One arginine stands out at this binding site. It projects from a helix of the target, an AbrB/MazE/SpoVT family DNA-binding domain-containing protein from Acetobacteraceae, and the starting nanobody surrounds it with methionine, phenylalanine, leucine and tyrosine.

Target sequence: MAHNYAKPLTEQVRIERVLSRIPQDWGIRVERVPSQGWKAYLHPPEYDEQEGMFFETLAEALEDIWRKMRR

Starting nanobody sequence: EVQLVESGGGLVQPGGSLRLSCAASGRISEYGMLGWYRQAPGKGRELVAGISVISGRAGYADSVKGRFTISRDNAKNTLYLQMNSLRPEDTAVYYCAFFDLDSPPGSSEESGYWGQGTLVTVSS

Here is the predicted structure of the unmutated complex.
């Protein structure tokens, strides 16, 4: 392989990256509230749904809930 | 390897303000989240504010929104938490943390990098 054509970390790429890492049997829910932004939720099959914080964009909201679940 | 050192904690009256600092040494990777956590006696550690390294956008727990502001000075590699309108329930040890969002499962980086904490006591 002579070259690396990695995509830049745009908002779209970050969303795709997080979604690709979340197990397929987990529930995913997002909420958009005007004046507050985006909040994401993850629901593993045998645990309660977990709630993230509000962030201005969907990318950060997804990254936040994914960070939380890795603990 | 990242090391984090918190400072700025202390005793303050209800309604007062404090500014916490977190000096980072080492490389803060682009795809990561910095945050402030707190742990009150006998309780679990909770995230109160987070900031994306790549975008600088912040998020807040409902309990602190409007009162606390997270910010970062990239030139000084320092994370801040401005805490206003402090209440007794804000009393806790406050920790700075960094999470590399690309860290492999089971790596030491998956658990994040943590400071030693700084005590904030809000009491009349």
């Amino acid at each position: 392989m002579a070259h690396n054509y990695a995509k830049p970390l745009t908002e779209q790429v970050r969303i795709e990256r997080v979604l690709s890492r979340i197990p397929q049997d987990w529930g995913i829910r997002v909420e958009r509230v005007p004046s507050q932004g985006w909040k994401a939720y993850l629901h593993p099959p045998e645990y309660d749904e977990q709630e993230g914080m509000f962030f201005e964009t969907l990318a950060e909201a997804l990254e936040d809930i994914w960070r939380k679940m890795r603990r | 390897e990242v090391q984090l050192v918190e400072s700025g904690g202390g005793l303050v009256q209800p309604g007062g303000s404090l500014r916490l600092s977190c000096a980072a040494s080492g490389r803060i990777s682009e795809y990561g989240m910095l945050g402030w956590y707190r742990q009150a006696p006998g309780k679990g550690r909770e995230l109160v504010a987070g900031i994306s390294v790549i975008s600088g956008r912040a998020g807040y727990a409902d309990s602190v929104k409007g009162r606390f502001t997270i910010s970062r000075d990239n030139a000084k590699n320092t994370l801040y938490l401005q805490m206003n309108s402090l209440r007794p329930e804000d009393t806790a040890v406050y920790y700075c943390a960094f999470f590399d969002l690309d860290s492999p499962p089971g790596s030491s980086e998956e658990s994040g990098y943590w400071g030693q904490g700084t005590l904030v006591t809000v009491s009349s």

That arginine is the target's R67. Nearby lie more arginines and an acidic stretch that includes E56, E60, E63 and D64. Numbering runs sequentially along each chain, with no antibody scheme. All structures and binding effects here are computed predictions, not measurements. Every edit is in the binder, and each trial is compared with the baseline, the best design up to that point.

Trial 1 is R57E, in CDR2. The binder's R57 forms salt bridges with the target's E11, E56 and E60, packs against T57 and lies near the like-charged R14. According to the prediction, the edit makes the binder much worse at holding the target. No reliable pose emerges, probably because a negative charge now faces a cluster of glutamates.

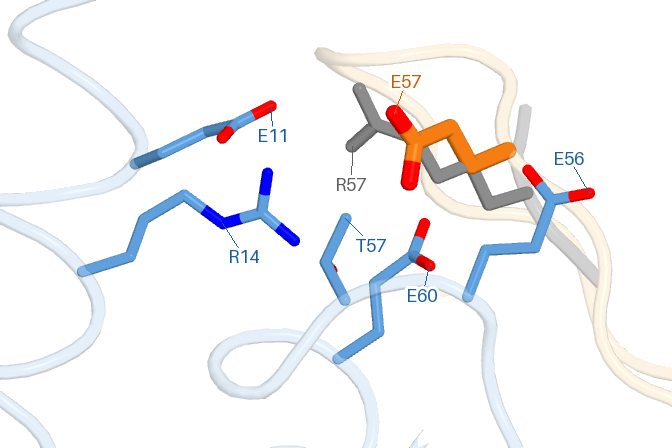
R57E beside the target's E11, R14, E56, T57 and E60, with the old side chain gray, the new one orange and target residues blue. Dashes in these pictures mark polar contacts in a single prediction; the text follows the consensus of the predictions, so the two can differ.

Trial 2 makes Y31D in CDR1, where the tyrosine rests against the target's L9, R17 and E63 and hydrogen-bonds to E63. Relative to the baseline, this seems to disfavor complex formation. The model cannot place the variant with confidence. Aspartate likely offers too little surface to L9 and may also repel E63.

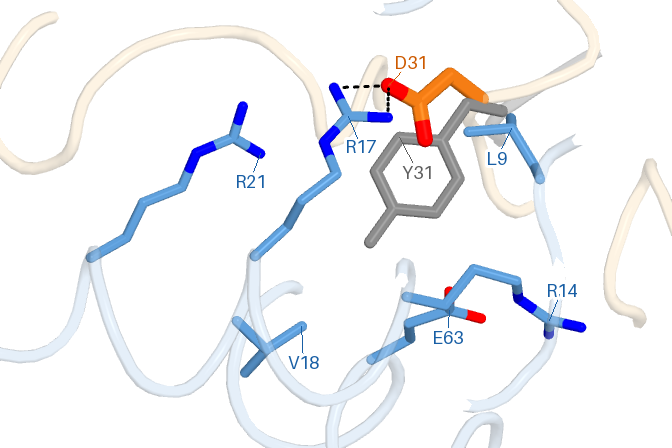
Y31D with the target's L9, R14, R17 and E63.

Trial 3, E110D, shortens a CDR3 side chain that lies against the target's R70. With it, the binder likely ranks below the baseline. D110 keeps that packing and even adds a salt bridge to R70, but contacts shuffle elsewhere: the binder's I54 leaves the target's R14, and its L101 leaves R67. Those losses may outweigh the new charge pair.

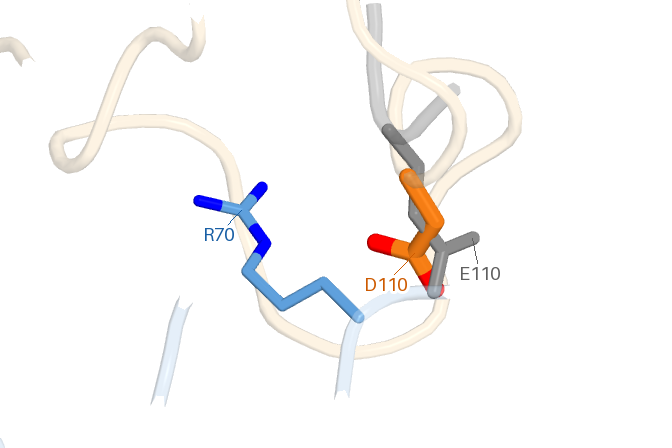
E110D next to the target's R70.

Trial 4 tries Y31R, replacing the ring that meets the target's L9, R17 and E63. The edit is expected to lower affinity sharply, and the complex has no dependable pose. Arginine could in principle pair with E63, but it would sit among the target's own arginines. With both charges faring poorly, the neutral ring looks like the useful feature.

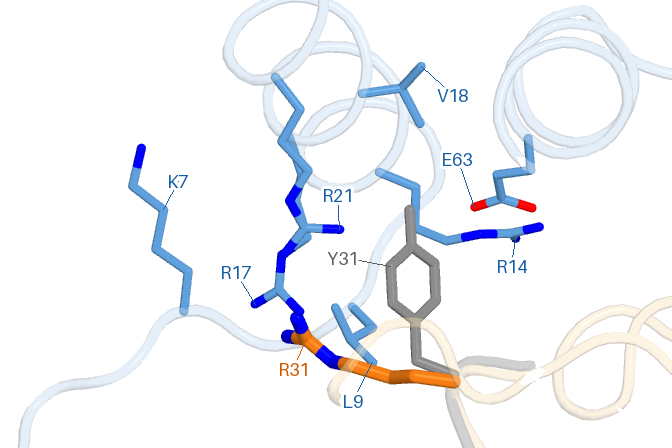
Y31R overlaid on the baseline pose, near the target's L9, R14, R17 and E63.

Trial 5 combines S52K/S103K. In CDR2, S52 touches the target's E60; in CDR3, S103 hydrogen-bonds to R70 through both backbone and side chain. Our model estimates that the pair greatly diminishes binding, and it finds no convincing arrangement. K52 may be too long for its space, or K103 may repel R70, but the two effects cannot be separated.

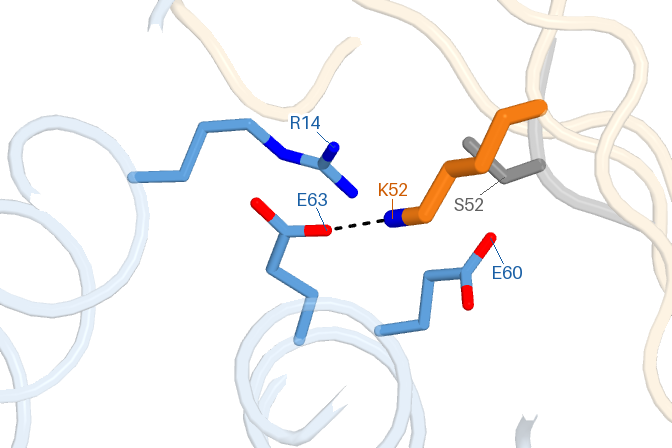
S52K with the target's R14, E60 and E63.

Trial 6 is L101I. This CDR3 leucine packs against the target's E63 and R67, while its backbone hydrogen-bonds to R21 and R70. The prediction is a far weaker hold on the target, with no trustworthy pose. Isoleucine is just as hydrophobic but branches closer to the backbone, which may disturb the loop shape those hydrogen bonds need.

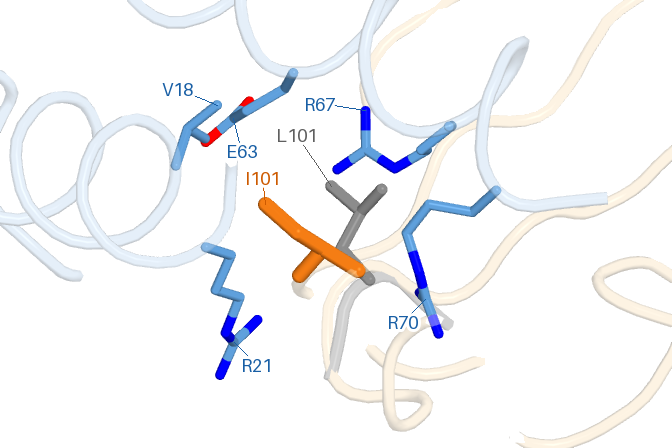
L101I among the target's R21, E63, R67 and R70.

Trial 7, S55R, replaces a CDR2 serine that hydrogen-bonds to the target's E60. The edit seems to disfavor complex formation strongly. The variant's placement is uncertain, so the reason is a guess: a bulky arginine may not fit where a small hydroxyl reaches E60, and the target's R14 is close by.

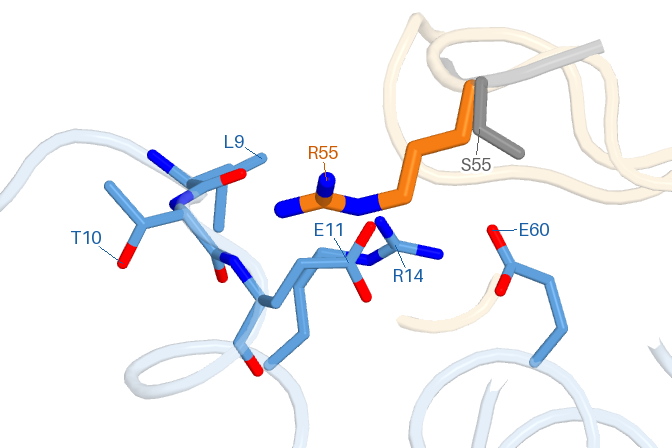
S55R overlaid on the baseline pose, near the target's E11, R14 and E60.

Trial 8 makes A58T at a CDR2 position that only grazes the target's F54 and F55. With threonine, the binder likely ranks above the baseline. T58 touches those residues just as lightly, while the binder's Y31 picks up the target's R14 and its L101 slips off R67. The contacts do not clearly explain the gain. A58T is carried forward.

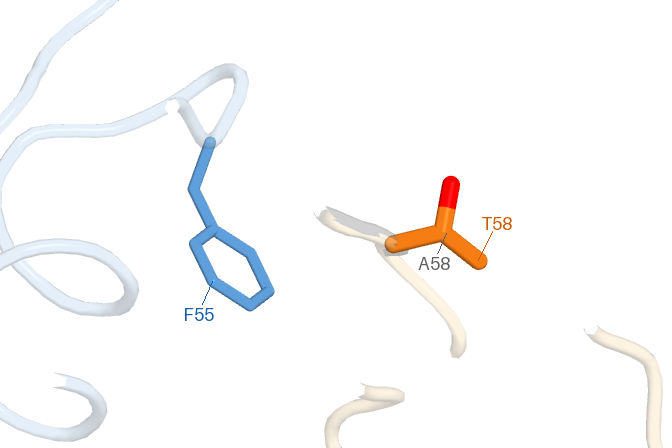
A58T beside the target's F55.

Trial 9 repeats Y31D on this new baseline, where the tyrosine packs against the target's L9, R14 and E63 and still hydrogen-bonds to E63. The edit is expected to lower affinity steeply, and again no pose is credible. Even with R14 available as a charge partner, aspartate apparently cannot stand in for the ring.

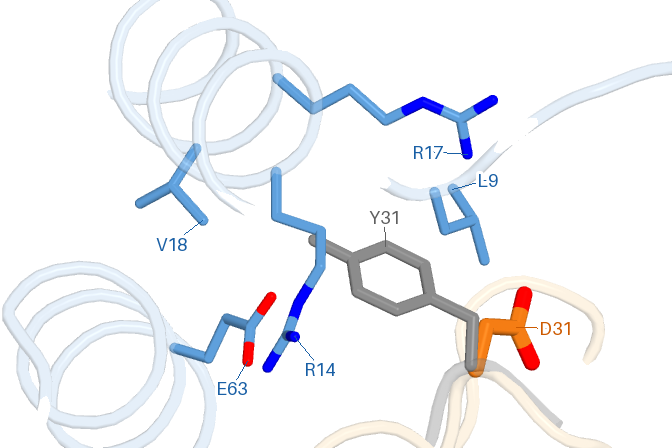
Y31D overlaid on the baseline pose, with the target's L9, R14, R17 and E63.

Trial 10 pairs S55L/S103A. The binder's S55 hydrogen-bonds to the target's E60, while S103 now only brushes R21 and R70. Our model estimates a large drop in binding and cannot settle on a pose. Leucine cannot hydrogen-bond to E60, which would fit the S55R result, though S103A may share the blame.

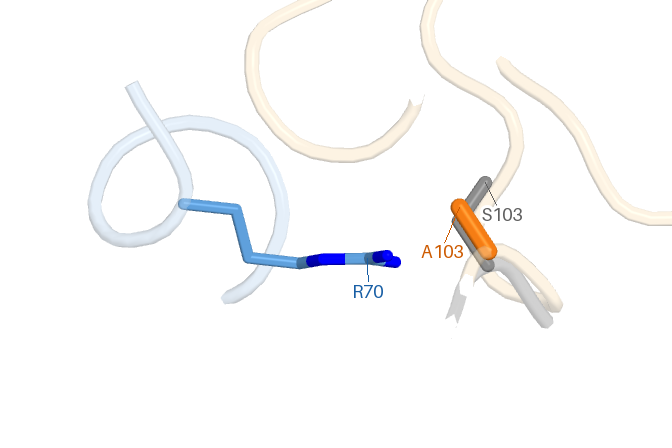
S103A overlaid on the baseline pose, near the target's R70.

Trial 11 is G112Y, at a CDR3 glycine with no lasting target contact. According to the prediction, it makes the binder better at holding the target. Y112 packs against the target's R67, R70 and R71 and hydrogen-bonds to the backbone of R67. The binder's F99 also reaches W66 and its E110 pairs with R21, while its D102 loses salt bridges to R17 and R21. Aromatic rings sit well against arginine side chains, so the added surface probably outweighs the losses. G112Y joins the baseline.

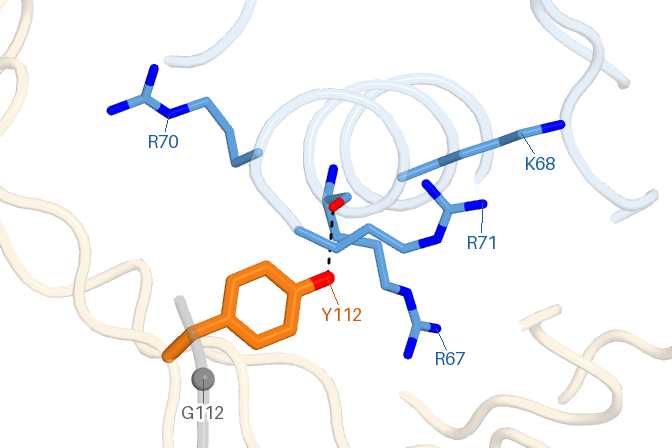
G112Y with the target's R67, K68, R70 and R71.

Trial 12, I54V, trims a CDR2 side chain that leans on the target's L9. This seems to leave complex formation essentially unaffected. V54 keeps L9 and also touches R14, so either branched hydrophobic residue appears to serve. The baseline retains I54.

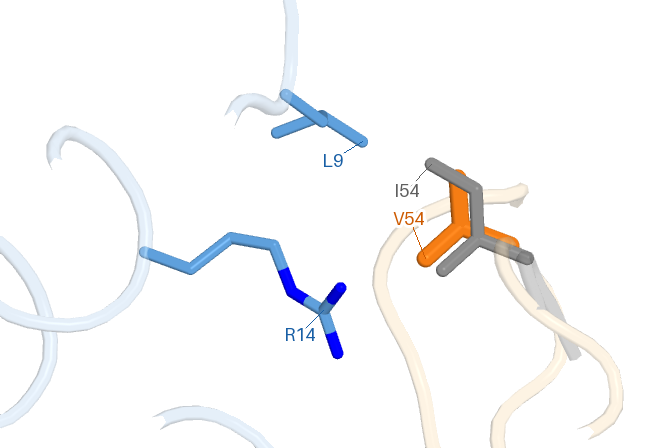
I54V against the target's L9 and R14.

Trial 13 makes G106L in CDR3, where the glycine just skims the target's S20. With leucine, the binder likely ranks far below the baseline. L106 finds no stable partner, and several contacts vanish elsewhere, including the salt bridge from the binder's R57 to the target's E11. The loop may need glycine's flexibility at this point.

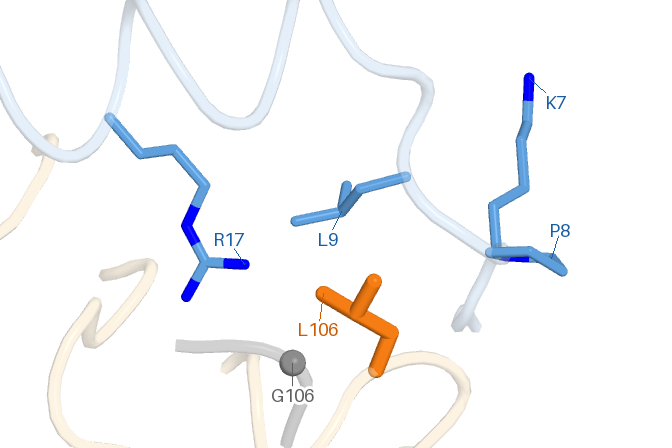
G106L, with the earlier binder overlaid on the new pose, near the target's K7, P8, L9 and R17.

Trial 14 combines R57N/E110R. The binder's R57 forms salt bridges with the target's E11, E56 and E60, close to the like-charged R14. Its E110 pairs with R21 and R70 and hydrogen-bonds to W66. Together, the edits are expected to raise affinity. N57 packs against and hydrogen-bonds to E56 and E60, R110 makes no consistent contact, and the binder's I54 regains R14. Asparagine may satisfy the glutamates without repelling them, as E57 presumably does, or bringing positive charge near R14. Neither edit is tested alone, so the credit stays with the pair, and both are carried forward.

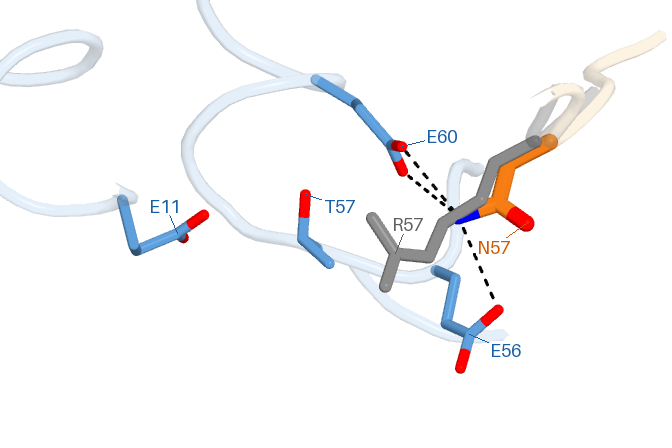
R57N with the target's E11, E56, T57 and E60.

Trial 15 is Y31K. In the current baseline, the tyrosine's only steady partner is the target's L9. Our model estimates that the edit severely diminishes binding. K31 still touches L9 but puts its charge near the target's R17, and the binder's I54 loses R14. Repulsion may contribute, though the result with aspartate suggests that losing the ring matters too.

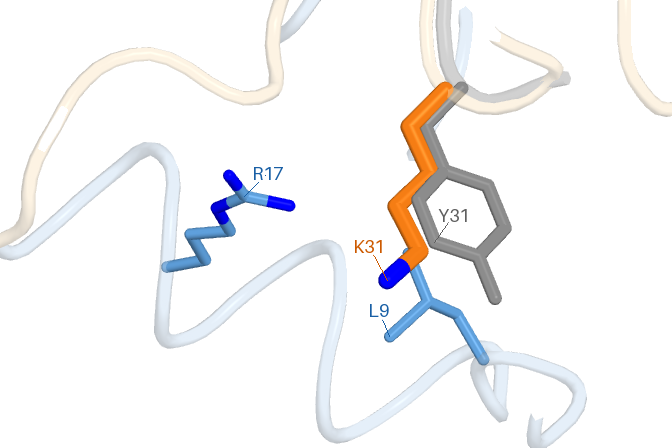
Y31K beside the target's L9 and R17.

Trial 16, D102S, changes a CDR3 aspartate that by now has only a glancing contact with the target's R17. The prediction makes the binder no better or worse at holding the target. S102 has no regular partner, and with the salt bridges already gone there is probably little to lose. D102 stays.

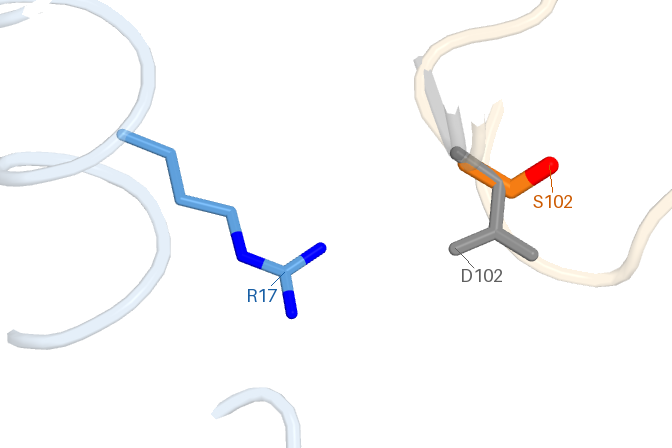
D102S near the target's R17.

Trial 17 makes E30S in CDR1. This glutamate touches the target's L9 in the starting design but has no persistent contact in the baseline. The edit seems to leave complex formation about where it is. S30 also stays clear of the target, which likely explains the indifference, although the binder's Y31 regains R17. The baseline keeps E30.

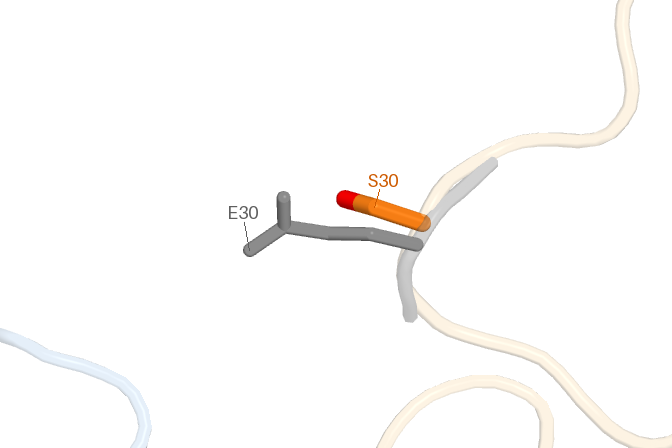
E30S, with no target residue close enough to draw.

Trial 18 is G35A, at a CDR1 glycine in faint contact with the target's R67. With alanine, the binder likely ranks far below the baseline. A35 makes no firm contact itself. The binder's Y37 gains a hydrogen bond to R67, but its F99 loses W66 and R70, and its I54 loses R14. The extra methyl group may unsettle the packing around F99.

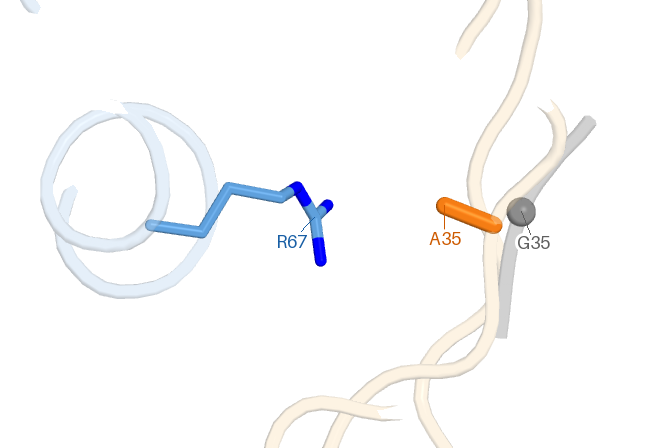
G35A next to the target's R67.

The best design overall is the one from trial 14, carrying R57N/A58T/E110R/G112Y. It is predicted to bind far better than the starting nanobody, and its modelled interface is confident.

Final sequence: EVQLVESGGGLVQPGGSLRLSCAASGRISEYGMLGWYRQAPGKGRELVAGISVISGNTGYADSVKGRFTISRDNAKNTLYLQMNSLRPEDTAVYYCAFFDLDSPPGSSERSYYWGQGTLVTVSS

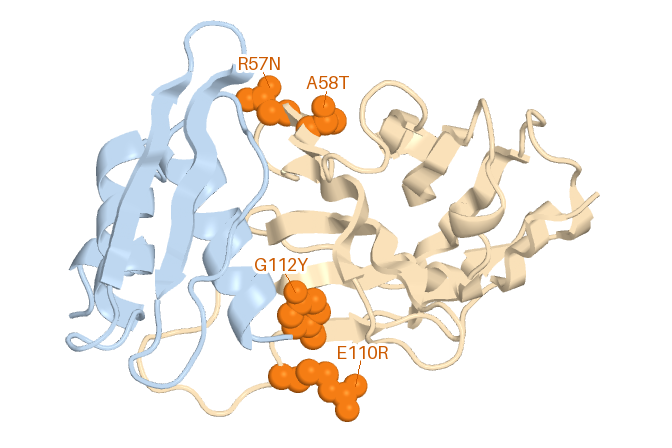
The final complex, with the target pale blue, the binder pale orange and the side chains that differ from the start as orange spheres.

So what does this target want? Around its W66, R67, R70 and R71, the predictions favor aromatic and hydrophobic cover. The binder's F99 and Y112 supply the rings, while M33 and L47 also pack against R67. Leucine at binder position 101, resting on the target's E63, is preferred to isoleucine.

At the target's L9, the predictions favor keeping the binder's Y31, backed by isoleucine or valine at 54. At its E56 and E60, they favor compact hydrogen-bond donors: S55, and N57 as tested together with R110. Threonine at 58 is also favored, for reasons that remain unclear, while positions 30 and 102 tolerate serine.

The edits to avoid, on these predictions, are a charge of either sign at binder position 31, glutamate at 57, bulk at 55, and replacing the glycines at 35 and 106, at least with the residues tried. Adding lysines at both 52 and 103 is disfavored too. Although this target is rich in charges, the modelled gains come with well-placed rings and neutral hydrogen bonds, and an extra salt bridge is no guarantee of improvement.